# Mutating a minibinder against a GNAT family acetyltransferase

The starting design is a 77-residue minibinder that lays its first strand alongside a strand of its target, a GNAT family acetyltransferase. All structures and binding outcomes here are predictions, with no laboratory measurement behind them.

Target sequence: MIQIRRFKQTEQLDDPIALWQIKYDTIRRVNIRDYSLLQVSAWAPTRSLPDTWPKRIQAMNPFIAESEGKQLGFADLQADGYIDHFFCHVDHQGQGIGKALMNTLLNEAASKGICRCYSHVSITARPFFEHFGFILVNSQEVEVRGQVLTNFVMEKRA

Starting design: QRRRRFIFDTEFQLSLFASANFPTPEARALFREVLREATRRDRRRNGRPARLSITSDDLARARARGLRPTGYLLVAR

Here is the predicted structure of the unmutated complex.
């Protein structure tokens, strides 16, 4: 059974560690479908936990999808409607995790009066965001560690 | 933050981008002028038709001409 909770910072760093691994593995094992090896390596260069990640992810305060104590995905919604991170565990695809997270974000937006949700959406994730009613604003090329990666600015208005 | 190039394949995309980031007619007019200038520069350098595009550096320089973005461009994502 999938449950949604908020991120929790503890001395053990259980959430920061799990969420970094979800992001790293998704980029390297799923996004490789639409990005070159050089591009995914530039995007997620190290498996080890970056020193800045625990503070960054705490500030994002994401929702976490979990089951039986295992983190299965996470996503954040900032006060201006920006979705900075949206990742589902690579080994648990097709189990409704993405839907549960997206519905949580859209319900949170409605309850806070956020009229526009938007994100910089990967090539791989674009069909998922379109399914939930996001539309393309523009594409963009982003320079990351010597590589240029294409993503899509997408939005959904209330 | 990161250097970006924003690419517009349709007038609809351009309209959505402009309305999200430049809420006044004056700001939208200045943005389109800066976009046209950047696109002509790229065409001259490449010797062929360029995609309709503008960089984050071009937008940053346009602040001296009064370009005042809101939305996601304001927070430099």

The binder's Arg3, Arg5 and Ile7 form backbone hydrogen bonds with the target's Glu143, Glu141 and Ser139, respectively. Along this pairing, binder Arg4, Phe6 and Phe8 rest against target Val142, Gln140 and Asn138. The binder's first helix covers target Val137 and Asn138, while a later loop reaches target Tyr118.

Each candidate is made from the best design so far, called the template, and compared with it. All mutations are in the binder.

## Arg51 to Tyr

Arg51 lies in a loop and has no lasting contact with the target. Replacing it with tyrosine is expected to hurt badly. The candidate cannot be placed reliably on the target, so contacts offer no explanation. Arg51 stays.

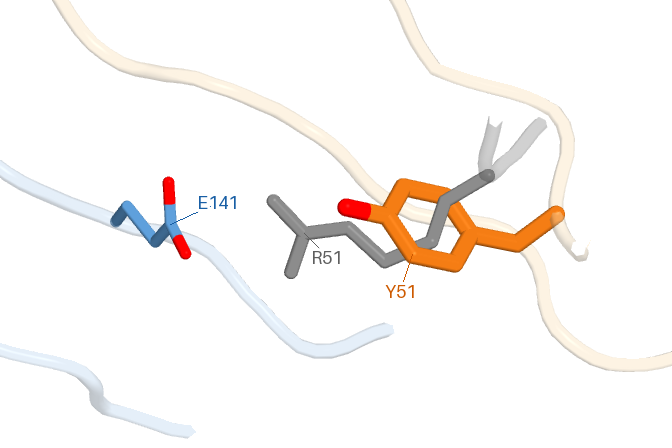
Arg51 to Tyr is overlaid on the template's pose near target Glu141, with the old side chain gray, the new one orange and target residues blue. Only one of the repeated predictions is pictured each time, with dashes for its possible hydrogen bonds; the text follows the consensus of the predictions, so the two can differ.

## Leu74 to Arg

Leu74, another loop residue, also lacks a consistent target partner. With arginine here, the candidate ranks higher and becomes the template.

Arg74 finds no partner either, but binder Arg3, Phe12 and Arg77 now lie against target Glu143, Ile135 and His120, respectively. The benefit seems indirect: removing the leucine may let the loop settle differently.

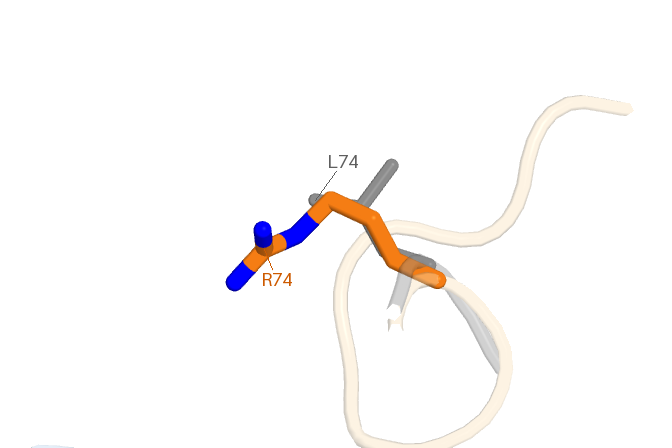
Leu74 to Arg is shown, with no target residue near enough to draw.

## Leu16 to Met and Ser19 to Glu

In the first helix, Leu16 touches target Val137, while Ser19 makes no regular contact. The calculation strongly disfavors this pair of mutations, and the template is kept.

Met16 extends to target Ile135 and Glu155 as well as Val137. However, binder Arg3 loses its packing against target Glu143, and binder Arg77 loses contacts with target Tyr118 and His120. The new glutamate might be unwelcome near the acidic target Glu155, but neither mutation is tested alone.

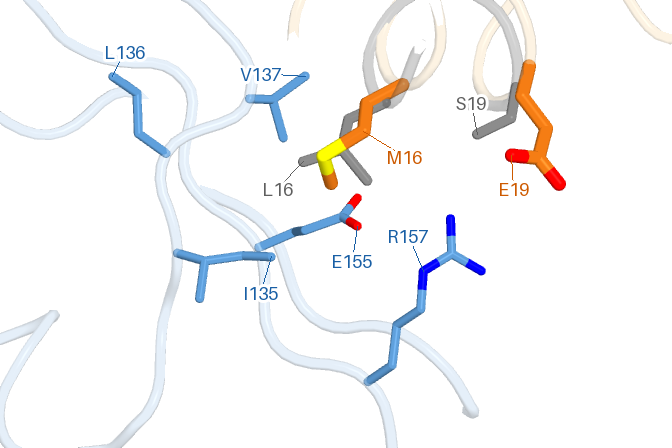
Leu16 to Met and Ser19 to Glu appear with target Ile135, Val137, Glu155 and Arg157.

## Arg2 to Pro and Arg74 to Ala

Arg2, in the opening loop, touches target Val142 and Val144 and sits near the like charge of target Arg145. Arg74 has no stable contact. Predicted binding is stronger with the two mutations, and both enter the template.

Pro2 keeps the Val142 contact, Ala74 remains unengaged, and binder Phe17 gains contact with target Val137. Relief of charge repulsion is a plausible reason, although the credit cannot be assigned to either position.

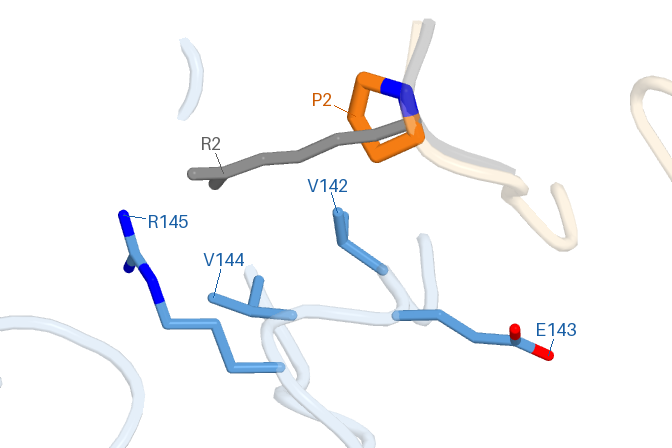
Arg2 to Pro is shown beside target Val142, Glu143, Val144 and Arg145.

## Leu16 to Phe

Leu16, the helix residue resting on target Val137, now becomes aromatic. The mutation is predicted to be harmless but brings no advantage, so leucine stays.

Phe16 adds contacts with target Ile135 and Glu155, while binder Phe12 and Gln13 lose theirs with target Ile135 and Leu136. The ring appears to gain surface at its neighbors' expense.

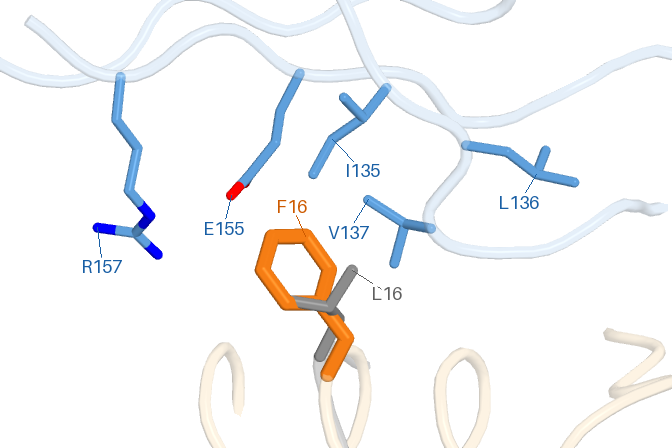
Leu16 to Phe appears with target Ile135, Leu136, Val137 and Glu155.

## Gln13 to Met and Arg77 to Tyr

Helix residue Gln13 lies against target Leu136 and Val137. The terminal Arg77 hydrogen-bonds to target Gln78 and Tyr118, forms a salt bridge with target Asp80 and touches target Tyr82. The candidate ranks far lower and is set aside.

No dependable binding arrangement emerges. Tyrosine cannot supply the salt bridge, which may matter, but the loss of the polar Gln13 could also contribute.

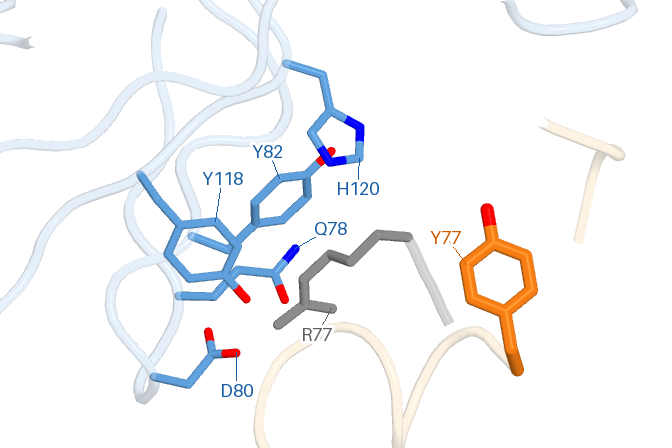
Arg77 to Tyr is overlaid on the template's pose among target Gln78, Asp80, Tyr82, Tyr118 and His120.

## Ile7 to Glu and Leu16 to Tyr

Strand residue Ile7 pairs with the backbone of target Ser139 and leans on target Glu141, while Leu16 covers target Val137. Together these mutations are predicted to be very harmful, and neither is kept.

The binder's position becomes uncertain. Repulsion between the new Glu7 and target Glu141 is a reasonable suspect, especially as position 16 tolerates phenylalanine, though the tyrosine hydroxyl may carry its own cost.

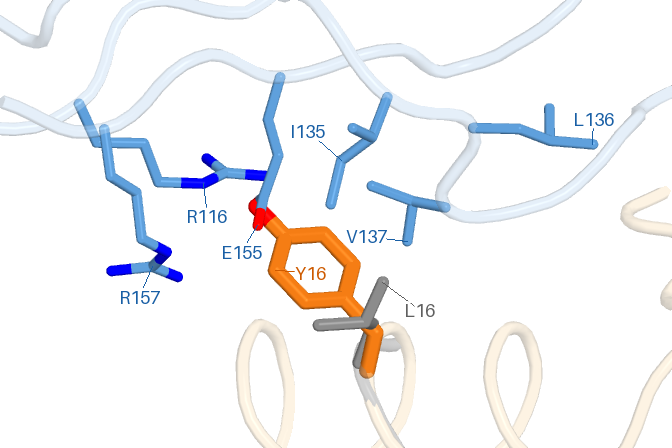
Leu16 to Tyr is overlaid on the template's pose near target Arg116, Ile135, Val137 and Glu155.

## Phe6 to Trp

Phe6 sits in the first strand, against target Gln140. Tryptophan leaves the ranking about the same, and the template retains phenylalanine.

Trp6 preserves the contact and adds a hydrogen bond to Gln140. Binder Arg5 also gains a salt bridge with target Glu141, and binder Ile7 reaches target Gln140. Extra contacts evidently need not strengthen predicted binding.

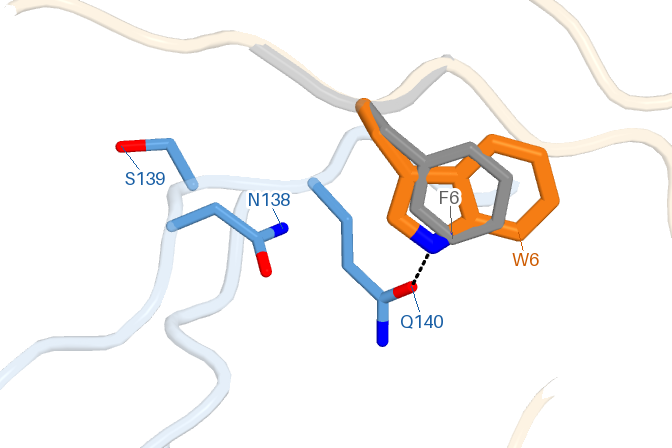
Phe6 to Trp is shown with target Asn138, Ser139 and Gln140.

## Arg5 to Asn

Arg5 makes the central backbone pairing, with target Glu141. Predicted binding is much weaker with asparagine, so arginine remains.

The calculation finds no convincing placement for this candidate. Side chains can matter even where the contact runs through the backbone: asparagine is a poor strand former, and it removes a positive charge beside an acidic stretch of the target. Either effect could be responsible.

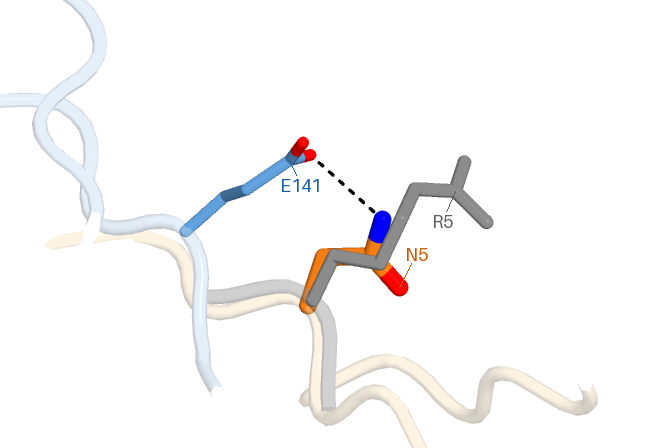
Arg5 to Asn is shown beside target Glu141.

## Arg3 to Asn and Arg5 to Met

Arg3, just before the strand, holds target Glu143 through a backbone hydrogen bond, packing and a salt bridge. Arg5 pairs with target Glu141. This combination is heavily disfavored by the calculation and is dropped.

Met5 keeps its backbone bond, but Asn3 only grazes target residues 141 to 143. A new salt bridge from binder Arg51 to target Glu141 does not compensate. The lost hold on Glu143 is a likely cause, though both mutations remove positive charge.

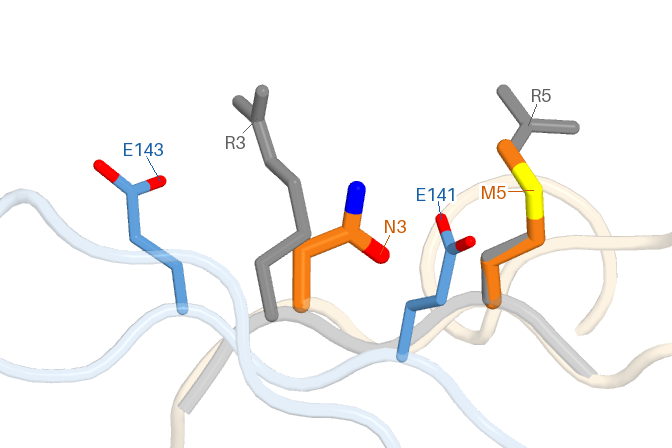
Arg3 to Asn and Arg5 to Met appear with target Glu141 and Glu143.

## Phe8 to His and Ala20 to Leu

Phe8, just after the strand, rests on target Asn138, and helix residue Ala20 brushes target Arg116. The candidate ranks far below the template, which stands.

Its docking is too uncertain to read contacts from. Histidine may cover Asn138 less well, or leucine may crowd the space around the helix; the two effects cannot be separated.

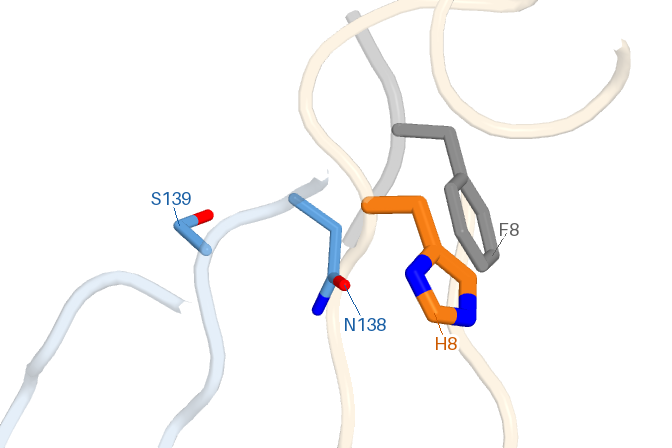
Phe8 to His is overlaid on the template's pose beside target Asn138 and Ser139.

## Pro2 to His

Pro2 touches target Val142 from the opening loop. Histidine is expected neither to help nor to hurt, and proline is retained.

His2 adds contact with target Val144 and a hydrogen bond to the backbone of target Glu143. Since a largely uncharged histidine does as well, proline's rigidity seems unnecessary here.

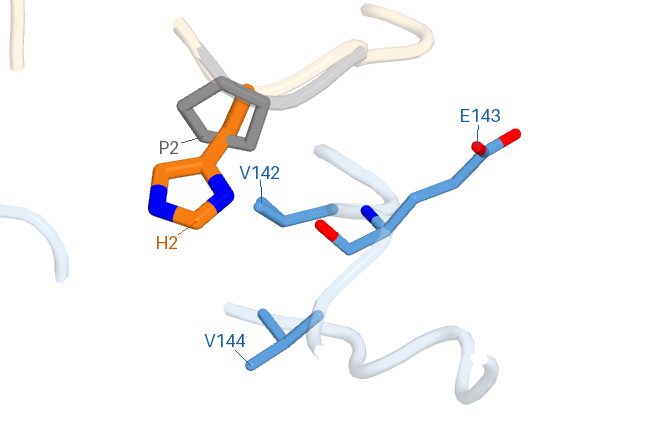
Pro2 to His is shown with target Val142, Glu143 and Val144.

## Tyr72 to Gln

Loop residue Tyr72 lies against target Arg116, Tyr118 and Val153 and hydrogen-bonds to target Asn138. The calculation favors glutamine, and this candidate becomes the template.

Gln72 sits against target Tyr82 and Tyr118. Binder Gln13 loses contact with target Leu136, and binder Arg77 gives up its bonds to target Gln78 and Asp80. A slimmer, flexible polar side chain may fit better by the two rings, but the contacts do not clearly explain the gain.

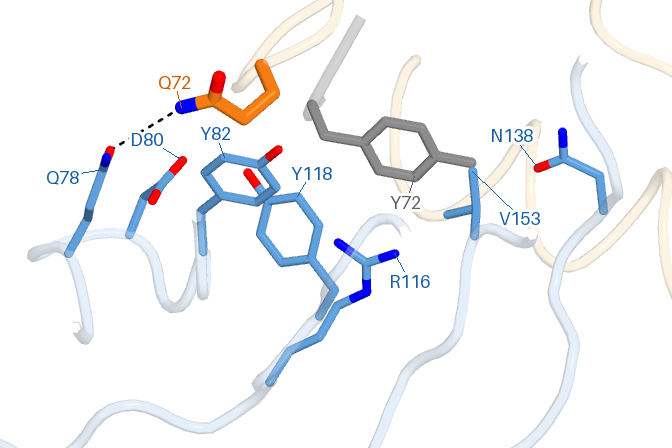
Tyr72 to Gln appears among target Tyr82, Arg116, Tyr118, Asn138 and Val153.

## Ile7 to Lys

In the new template, Ile7 still pairs with target Ser139 and leans on target Glu141. Lysine is predicted to be harmful and is not adopted.

Lys7 keeps both contacts and adds a salt bridge to Glu141. That charge pair may not repay the loss of a hydrophobic, beta-branched residue well suited to a strand.

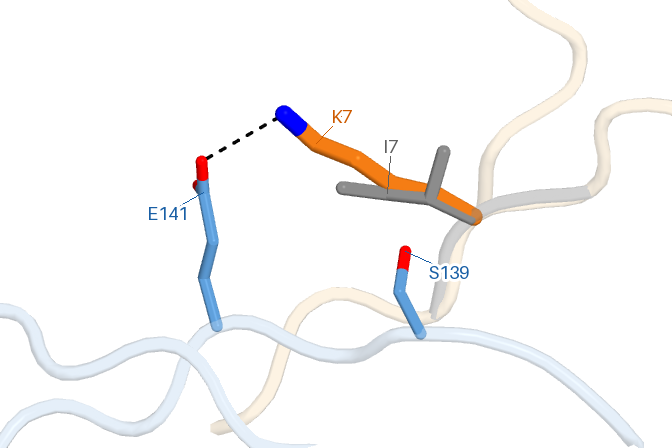
Ile7 to Lys is shown with target Ser139 and Glu141.

## Ile7 to Val

Valine shortens Ile7 by one carbon where it meets target Glu141. The candidate ranks lower, so isoleucine stays.

Val7 holds the backbone bond to target Ser139 but no longer reaches Glu141, which binder Arg5 now leans on. Binder Gln72 gains a backbone hydrogen bond with target Tyr118. Taken with lysine, this suggests that position 7 needs both reach and hydrophobic branching.

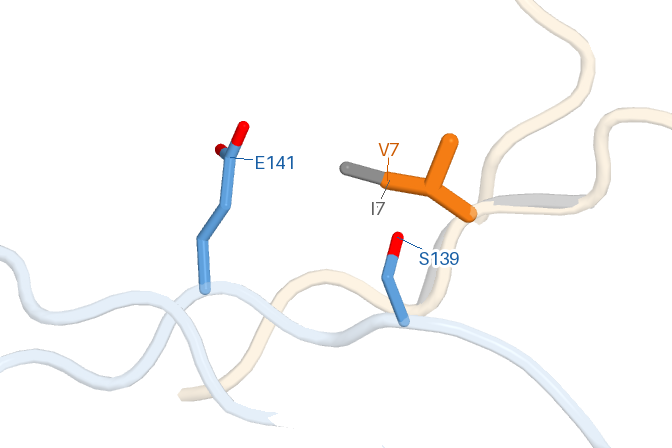
Ile7 to Val is shown with target Ser139 and Glu141.

## Arg5 to Asn and Gln72 to Met

Arg5 pairs with target Glu141, and Gln72 touches target Tyr82 and Tyr118. With both mutated, predicted binding is far weaker, and the template is unchanged.

The candidate has no well-defined position on the target. Asn5 had a similar effect alone and probably suffices to explain this one, leaving Met72 unjudged.

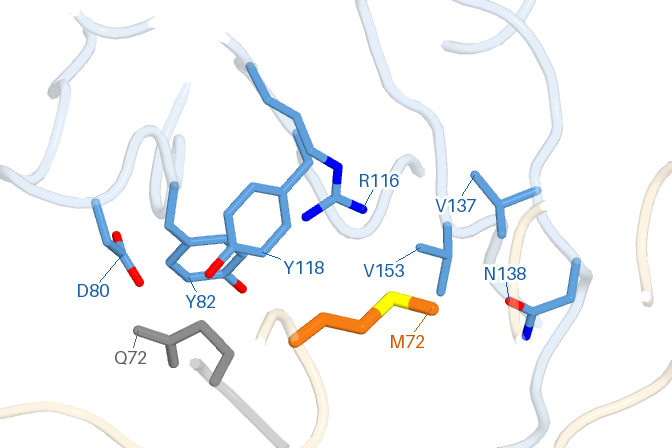
Gln72 to Met appears among target Asp80, Tyr82, Arg116, Tyr118 and Asn138.

## The final design and what the target wants

The best design carries Arg2 to Pro, Tyr72 to Gln and Leu74 to Ala. It ranks far higher than the start, and its interface is predicted with confidence.

Final design: QPRRRFIFDTEFQLSLFASANFPTPEARALFREVLREATRRDRRRNGRPARLSITSDDLARARARGLRPTGQLAVAR

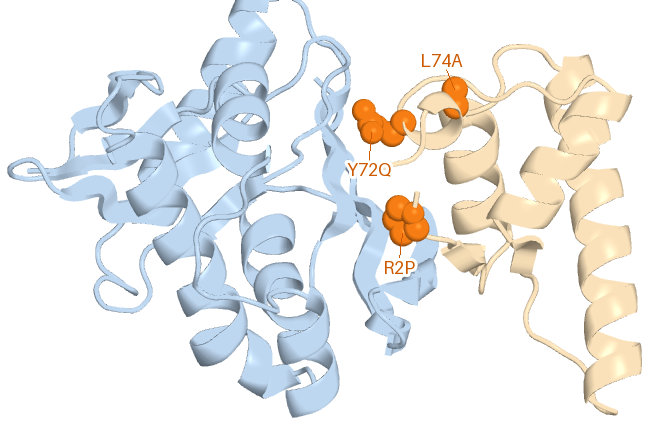
The final complex shows the target in pale blue, the binder in pale orange and side chains that differ from the start as orange spheres.

The predictions favor a binder that pairs its backbone with target Ser139, Glu141 and Glu143. On the binder, they prefer arginines at positions 3 and 5, opposite the glutamates, and isoleucine at 7, with either phenylalanine or tryptophan at 6. Binder Phe8, Phe12, Gln13, Leu16 and Phe17 form a mostly hydrophobic cover over target Ile135, Val137 and Asn138, and extra bulk at 16 earns nothing. At the binder's margins, the favored designs have an uncharged residue at 2, glutamine at 72 and alanine at 74.

The binder mutations to avoid are asparagine at 5, lysine or valine at 7, and tyrosine at 51. Replacing Arg3, Phe8, Gln13, Ser19, Ala20 or Arg77 also looks risky, though that evidence comes only from paired mutations. Overall, the predictions reward preserving the strand pairing more consistently than adding contacts.